Mutational analysis of a nanobody designed against a Cro/CI family regulator

The starting design was a 126-residue nanobody (VHH), modelled with its three CDR loops and adjacent framework against a bacterial Cro/CI family transcriptional regulator.

Target sequence: MTPEQALEKAILLAGGTSALSRCLGISSQAISQWSVVPAVRVNAVVKATGGKVKANQLRPDVFGAHSAA

Starting design: EVQLVESGGGLVQPGGSLRLSCAASGFTGRILETYWVRQAPGKGLEWVATINESNGDIYYVDSVKGRFTISRDNAKKSLYLQMNSLRAEDTAVYYCARVDRVYDSSTGRPRSRFYRGQGTLVTVSS

The predicted pose of the binder on its target:
Amino acid sequence: MTPEQALEKAILLAGGTSALSRCLGISSQAISQWSVVPAVRVNAVVKATGGKVKANQLRPDVFGAHSAA
Amino acid sequence: EVQLVESGGGLVQPGGSLRLSCAASGFTGRILETYWVRQAPGKGLEWVATINESNGDIYYVDSVKGRFTISRDNAKKSLYLQMNSLRAEDTAVYYCARVDRVYDSSTGRPRSRFYRGQGTLVTVSS
């Protein structure tokens, strides 16, 4: 699953862009401009999905298993 | 060609300061974020600080707030991290990184391209 697909799944699981924006306390316009979750928002997005989308799926460049090599 | 080149790492005593620099060249995409991540010995990557390029907002991980300052110089295409009041737990390889937005014309969907430099070692030890 690509980081872009992980974002799409997280939006779906949160109940849409508006629902995710309320969980994060930012505008839905800000979320609609994302192609991937910003690094600062990853943990809040994980929480908004109930942990069903993981940090290393959203931003593998920051949290990914390849960084643990 | 695309390059991110970090510099400014070294050995410093606790309570000391260092300024890291990152020179960016060869980029043509739309920048989304420019940021620092670090990797302590034997640990995974930790995000440290970000500039959100869409609005200029700056964010830090809680453990560095009040001690580190991220900045940039658009004329020099450089990113900086001023690190003050350094602690032993700040010892890590620091990477300059950025995320660009590109469009995949074959799918019509936005894609992201991730870039990370080679890193610069910061050692905080008495």

All structures and outcomes reported here were computed, and remain plausible but untested predictions. Numbering is sequential along each chain and follows no antibody scheme.

In CDR1 of the binder, E33 formed a salt bridge with target R59, hydrogen-bonded to the backbone of target A39 and lay against target P38. Binder Y35 hydrogen-bonded to target R59 and D61 and, with framework residues V37 and L45, contacted target V62. Framework W47 covered target A39 and V40, and Y59 of CDR2 also met that valine. In CDR3, S112 hydrogen-bonded to target S35 and made a backbone hydrogen bond with target E4, while F114 rested on target P3, R59 and D61. Each candidate was made by mutating the best binder so far, termed the parent, and was compared with it.

Introduced into the parent, V99L produced no net change in predicted binding. This CDR3 valine had only grazed target R59 and D61. The leucine variant could not be placed reliably, so any added contact was uncertain.

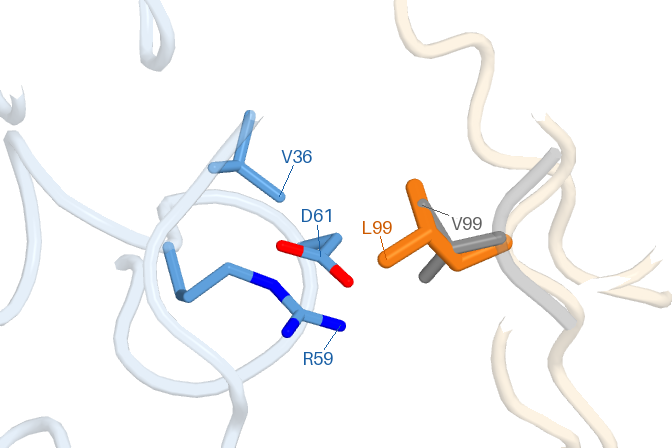
V99L near target V36, R59 and D61, with the old side chain in gray, the new one in orange and target residues in blue. The close-ups each come from a single predicted structure, whose polar contacts are dashed; the text counts only contacts that most of the models share.

The R109Y variant seemed, in the model, to bind about as strongly as the parent. Neither arginine nor tyrosine kept a steady contact with the target from this CDR3 position, which probably explained the indifference.

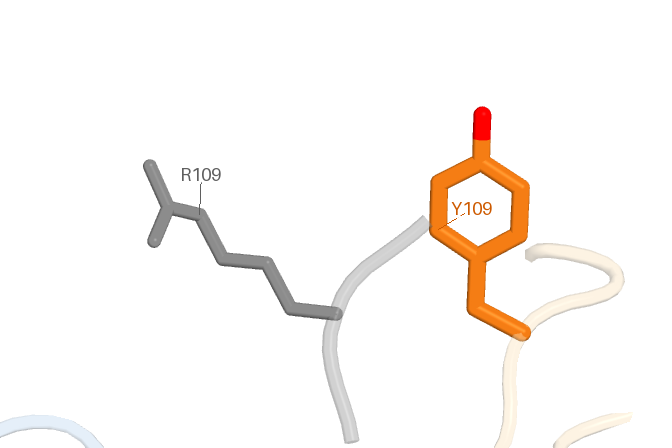
R109Y, with the old binder laid onto the new pose and no target residue close enough to draw.

For R109L, predicted affinity was also at parity. The variant's pose was uncertain, but the result suggested that the positive charge at this position contributed little.

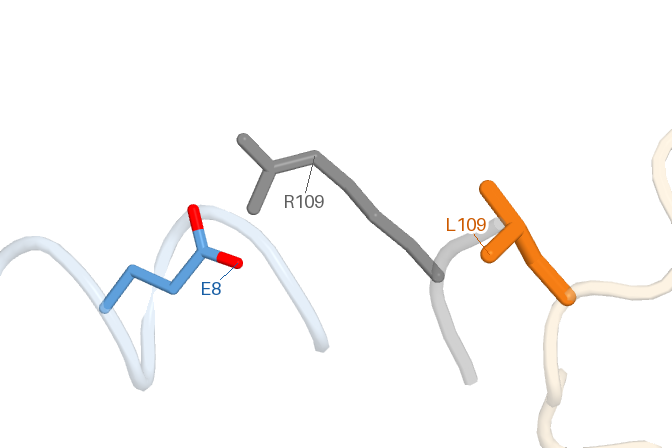
R109L laid onto the parent's pose, with target E8.

Y59R gave no change in computed binding. The new arginine lay against target V40 as the tyrosine had, perhaps because its aliphatic stem could stand in for the ring.

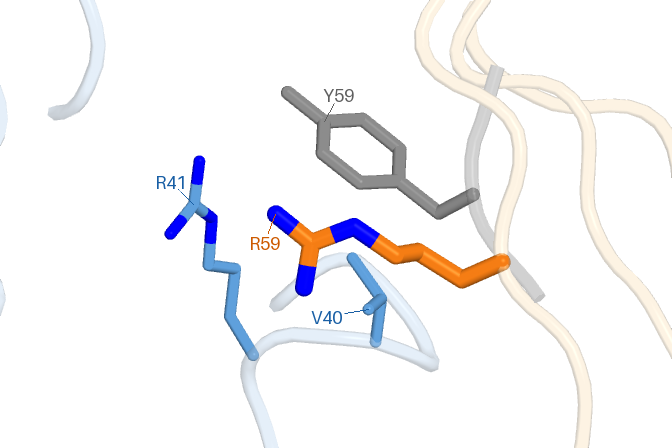
Y59R beside target V40 and R41.

The predicted effect of Y59H on binding was neutral. Whether the smaller, more polar ring still reached target V40 was unresolved, as no dependable pose emerged.

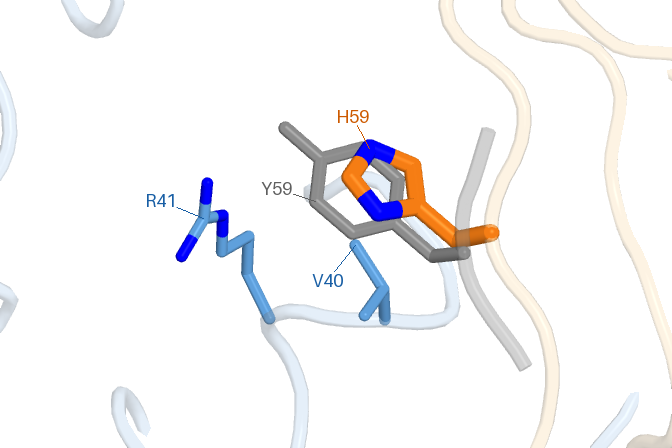
Y59H beside target V40 and R41.

Against the target, the E33Y/Y59R/F114Y candidate was predicted to perform worse than the parent. It removed the acid paired with target R59 and added a hydroxyl to the ring lying on target P3, R59 and D61. Its new contacts were undetermined. Because Y59R alone had been neutral, the other mutations or their combination were the likelier cause.

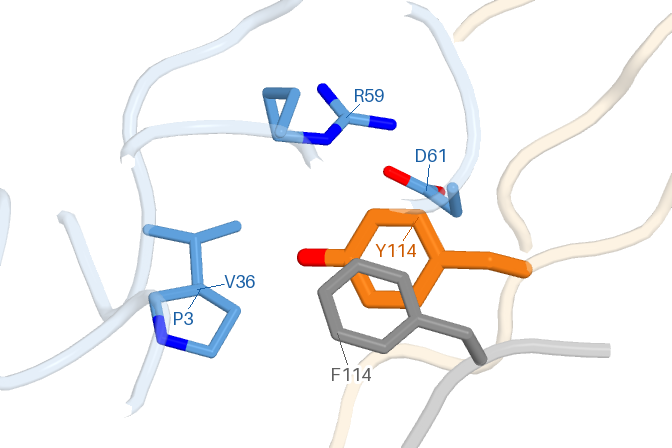
F114Y with target P3, V36, R59 and D61.

Introduced together, E33W, S54T and S112F produced a loss in predicted binding. Bulky aromatic groups replaced the polar partners of target R59 and S35, whereas binder S54 in CDR2 had no stable contact to lose. The complex was poorly defined, and the loss could not be assigned to one mutation.

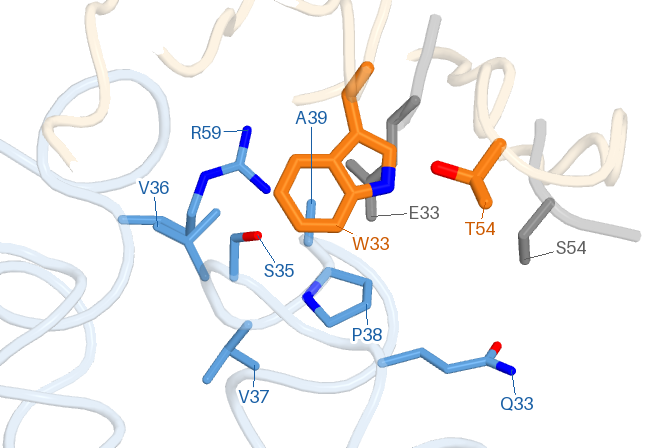
E33W and S54T with target Q33, S35, V36, V37, P38, A39 and R59.

The Y59E variant appeared to match the parent in modelled binding strength, although its placement was unreliable. Binder position 59 had now accepted either charge, suggesting that the tyrosine's contact with target V40 mattered little.

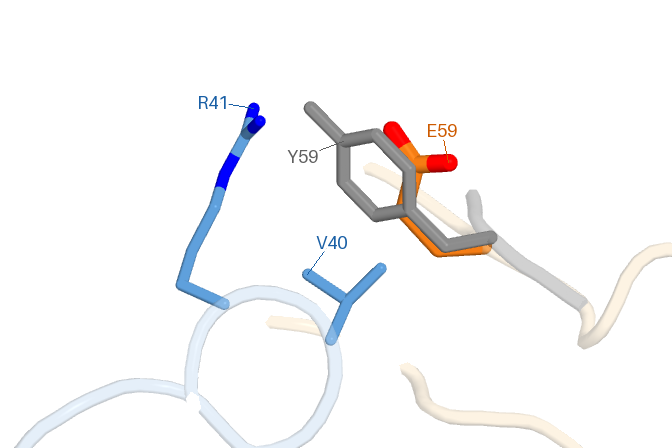
Y59E beside target V40 and R41.

For L32R/V99T/F114L, predicted affinity fell. Binder L32 had only brushed target S35, and V99 was similarly peripheral, so F114L altered the most substantial contact, that with target P3, R59 and D61. Without a trustworthy pose, its share of the loss remained unknown.

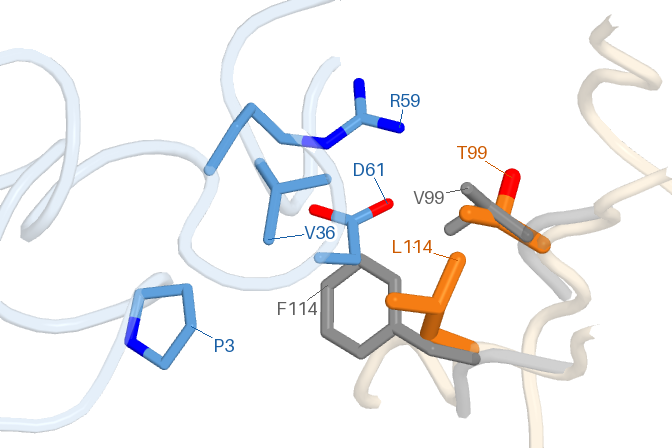
F114L and V99T laid onto the parent's pose, with target P3, V36, R59 and D61.

P110N, S112H and F114E together made a worse predicted binder. Binder P110 had made no lasting contact, while S112 and F114 both engaged the target. A glutamate at position 114 might have been repelled by target D61, but the model offered no settled arrangement to support this.

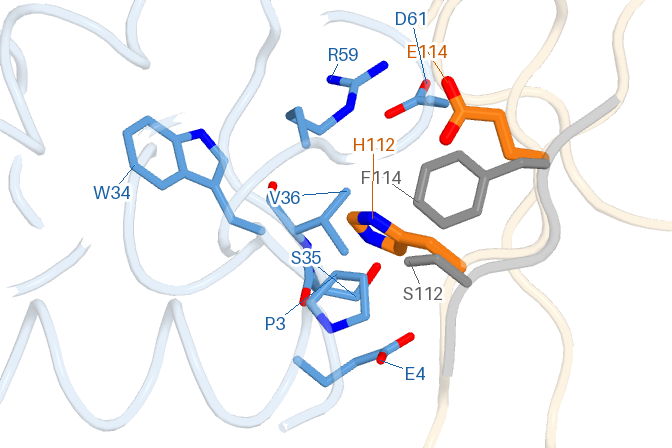
F114E and S112H laid onto the parent's pose, with target P3, E4, W34, S35, V36, R59 and D61.

The computed effect of Y35A/V99W/R111E on binding was detrimental. Alanine could not supply the tyrosine's hydrogen bonds to target R59 and D61, tryptophan added bulk near the same pair, and glutamate replaced an arginine that had skimmed the acidic target E4. Any of these might have contributed, and the pose was too uncertain to distinguish them.

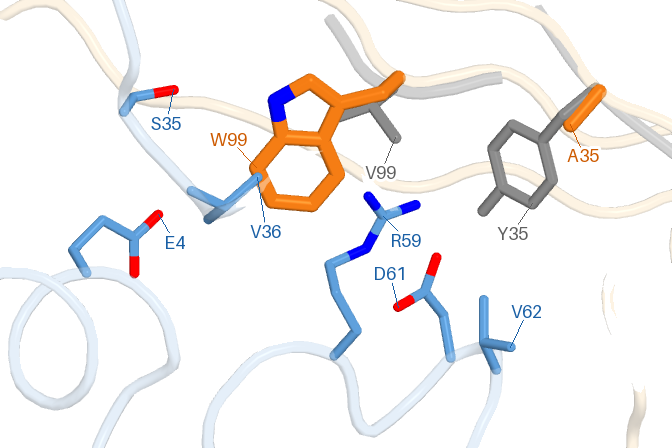
V99W and Y35A laid onto the parent's pose, with target E4, S35, V36, R59, D61 and V62.

The E33W/Y59W/S112H candidate was predicted to perform on par with the parent. Binder W33 gave up the salt bridge and the hydrogen bond to target A39, but lay against target V36, P38 and R59. Binder W59 lost steady contact with the target. Binder H112 kept the serine's hydrogen-bond partners, bonded further to target E4 and pressed against target S35 and V36. Gains may have offset losses, and the salt bridge appeared dispensable in this combination.

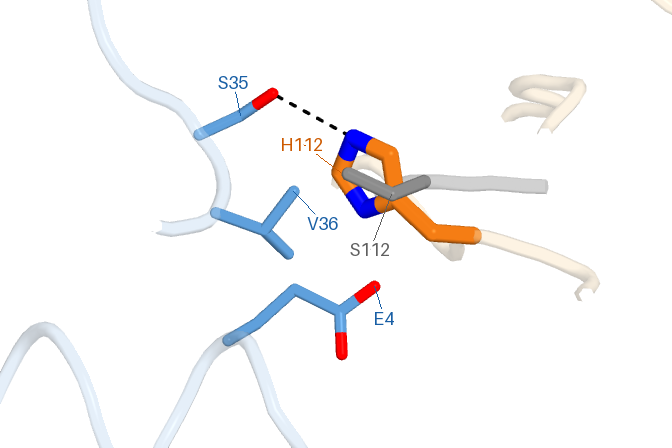
S112H with target E4, S35 and V36.

Placed in the parent, E33I, Y35K and Y59I lowered predicted binding. Removing an acid and adding a lysine near target R59 plausibly made the binder less complementary to that arginine, while position 59 of the binder had so far been tolerant. No reliable geometry was available to check this reading.

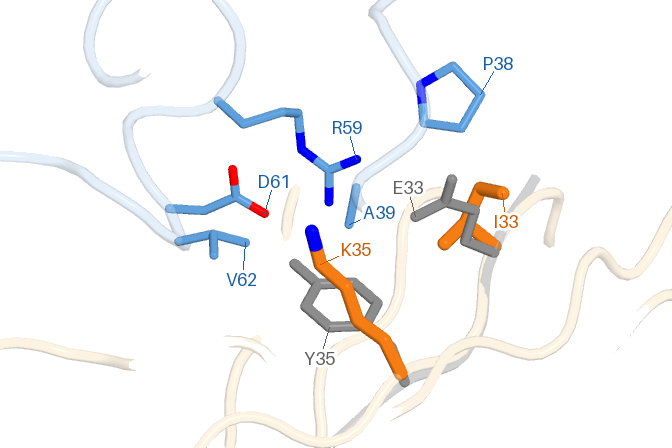
E33I and Y35K laid onto the parent's pose, with target P38, A39, R59, D61 and V62.

The Y59R/V99K/F114Y variant seemed, by computation, to bind less strongly than the parent. Its binding mode was unclear, though the lysine would have brought positive charge near target R59 as well as D61. F114Y had again appeared in a losing candidate, but had not been tested alone.

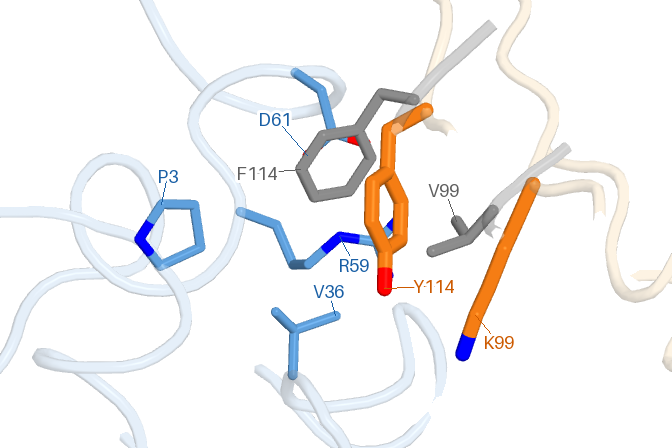
F114Y and V99K with target P3, V36, R59 and D61.

For E33S/R101Y/F114E, the prediction was a loss of affinity. The candidate removed the salt bridge to target R59, changed a CDR3 arginine lightly touching target Q33 and S35, and again put an acid near target D61. A poorer charge match was possible, but the new contacts could not be established.

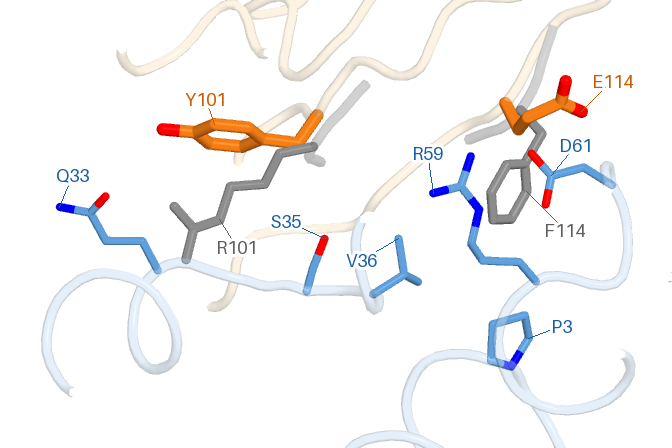
F114E and R101Y laid onto the parent's pose, with target P3, Q33, S35, V36, R59 and D61.

S112V gave a better predicted binder. Valine lost the hydrogen bond to target S35, kept the backbone hydrogen bond with target E4, and packed against target E4, S35 and V36. A small branched side chain apparently gained more by covering this surface than serine had from a polar bond for which water could compete. This candidate replaced the starting design as the parent.

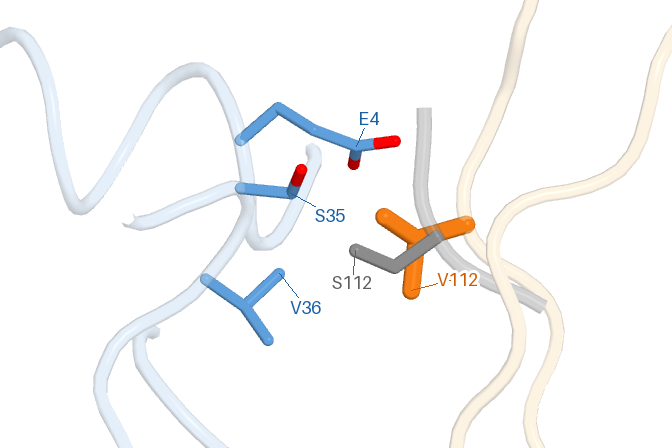
S112V with target E4, S35 and V36.

The effect of R101N/R111Y/F114N on the new parent's predicted binding was unfavorable. In that parent, binder R101 hydrogen-bonded to target S35, binder R111 lay marginally against target E4, and binder F114 contacted target P3, P60 and D61. Short, polar asparagines may have failed to maintain the bond and the nonpolar contact, although the variant had no well-defined pose. The S112V parent was retained.

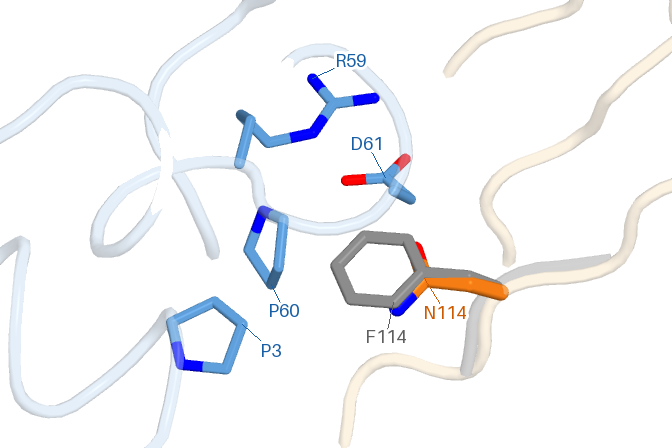
F114N with target P3, R59, P60 and D61.

Against the target, the Y35S/P110Y/F114P candidate was predicted to perform far better than the parent. Binder Y35 had hydrogen-bonded to target D61 and rested on target V62, whereas the serine only grazed target A39, R59 and V62. Binder Y110 gained a slight contact with target E4, and binder P114 kept contact with target P60 and D61 while leaving P3. The pose also shifted, so that binder E33 regained contact with target P38, binder L45 met target F63, and binder A97 met target D61. Shrinking two aromatic side chains may have let the nanobody settle into a better fit, but no mutation could be credited individually. All three were carried forward.

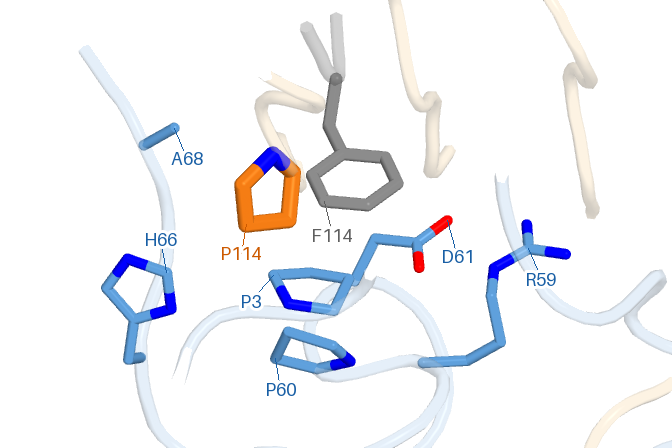
F114P with target P3, R59, P60, D61, H66 and A68.

The best design overall carried Y35S, P110Y, S112V and F114P. Its interface was modelled with confidence, and its predicted binding was far better than that of the starting design.

Final design: EVQLVESGGGLVQPGGSLRLSCAASGFTGRILETSWVRQAPGKGLEWVATINESNGDIYYVDSVKGRFTISRDNAKKSLYLQMNSLRAEDTAVYYCARVDRVYDSSTGRYRVRPYRGQGTLVTVSS

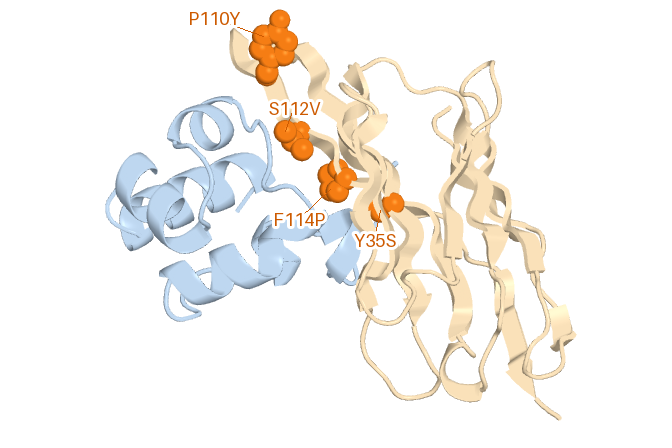
The whole final complex, with the target in pale blue, the binder in pale orange and side chains that differ from the start as orange spheres.

Taken together, the predictions favored a binder that fitted closely around the target's R59 to G64 segment and covered the neighboring nonpolar surface. Hydrophobic framework residues supplied much of that cover, with V37 on target V62, L45 on target F63, and W47 on target A39, V40, V62 and F63, although none was varied. Compact CDR3 residues A97, V99 and P114 lay along target R59 to D61. Polar anchoring came from binder E33, paired with target R59 and the A39 backbone, and from binder R116, which hydrogen-bonded to the backbone of target P60, D61 and G64.

The clearest single preference was for a small hydrophobic side chain at binder position 112, where valine finally contacted target P3, E4, S35 and V36 and preserved the backbone hydrogen bond. The largest predicted gain came from serine at binder position 35, tyrosine at 110 and proline at 114, which are best treated as a set, since every other combination that altered position 35 or 114 fared worse. Binder positions 59 and 109 tolerated substitution without benefit. More tentatively, because the evidence came from combined mutations, the predictions argued against removing E33 without compensating contacts, adding lysine near target R59, or placing acids beside target E4 and D61.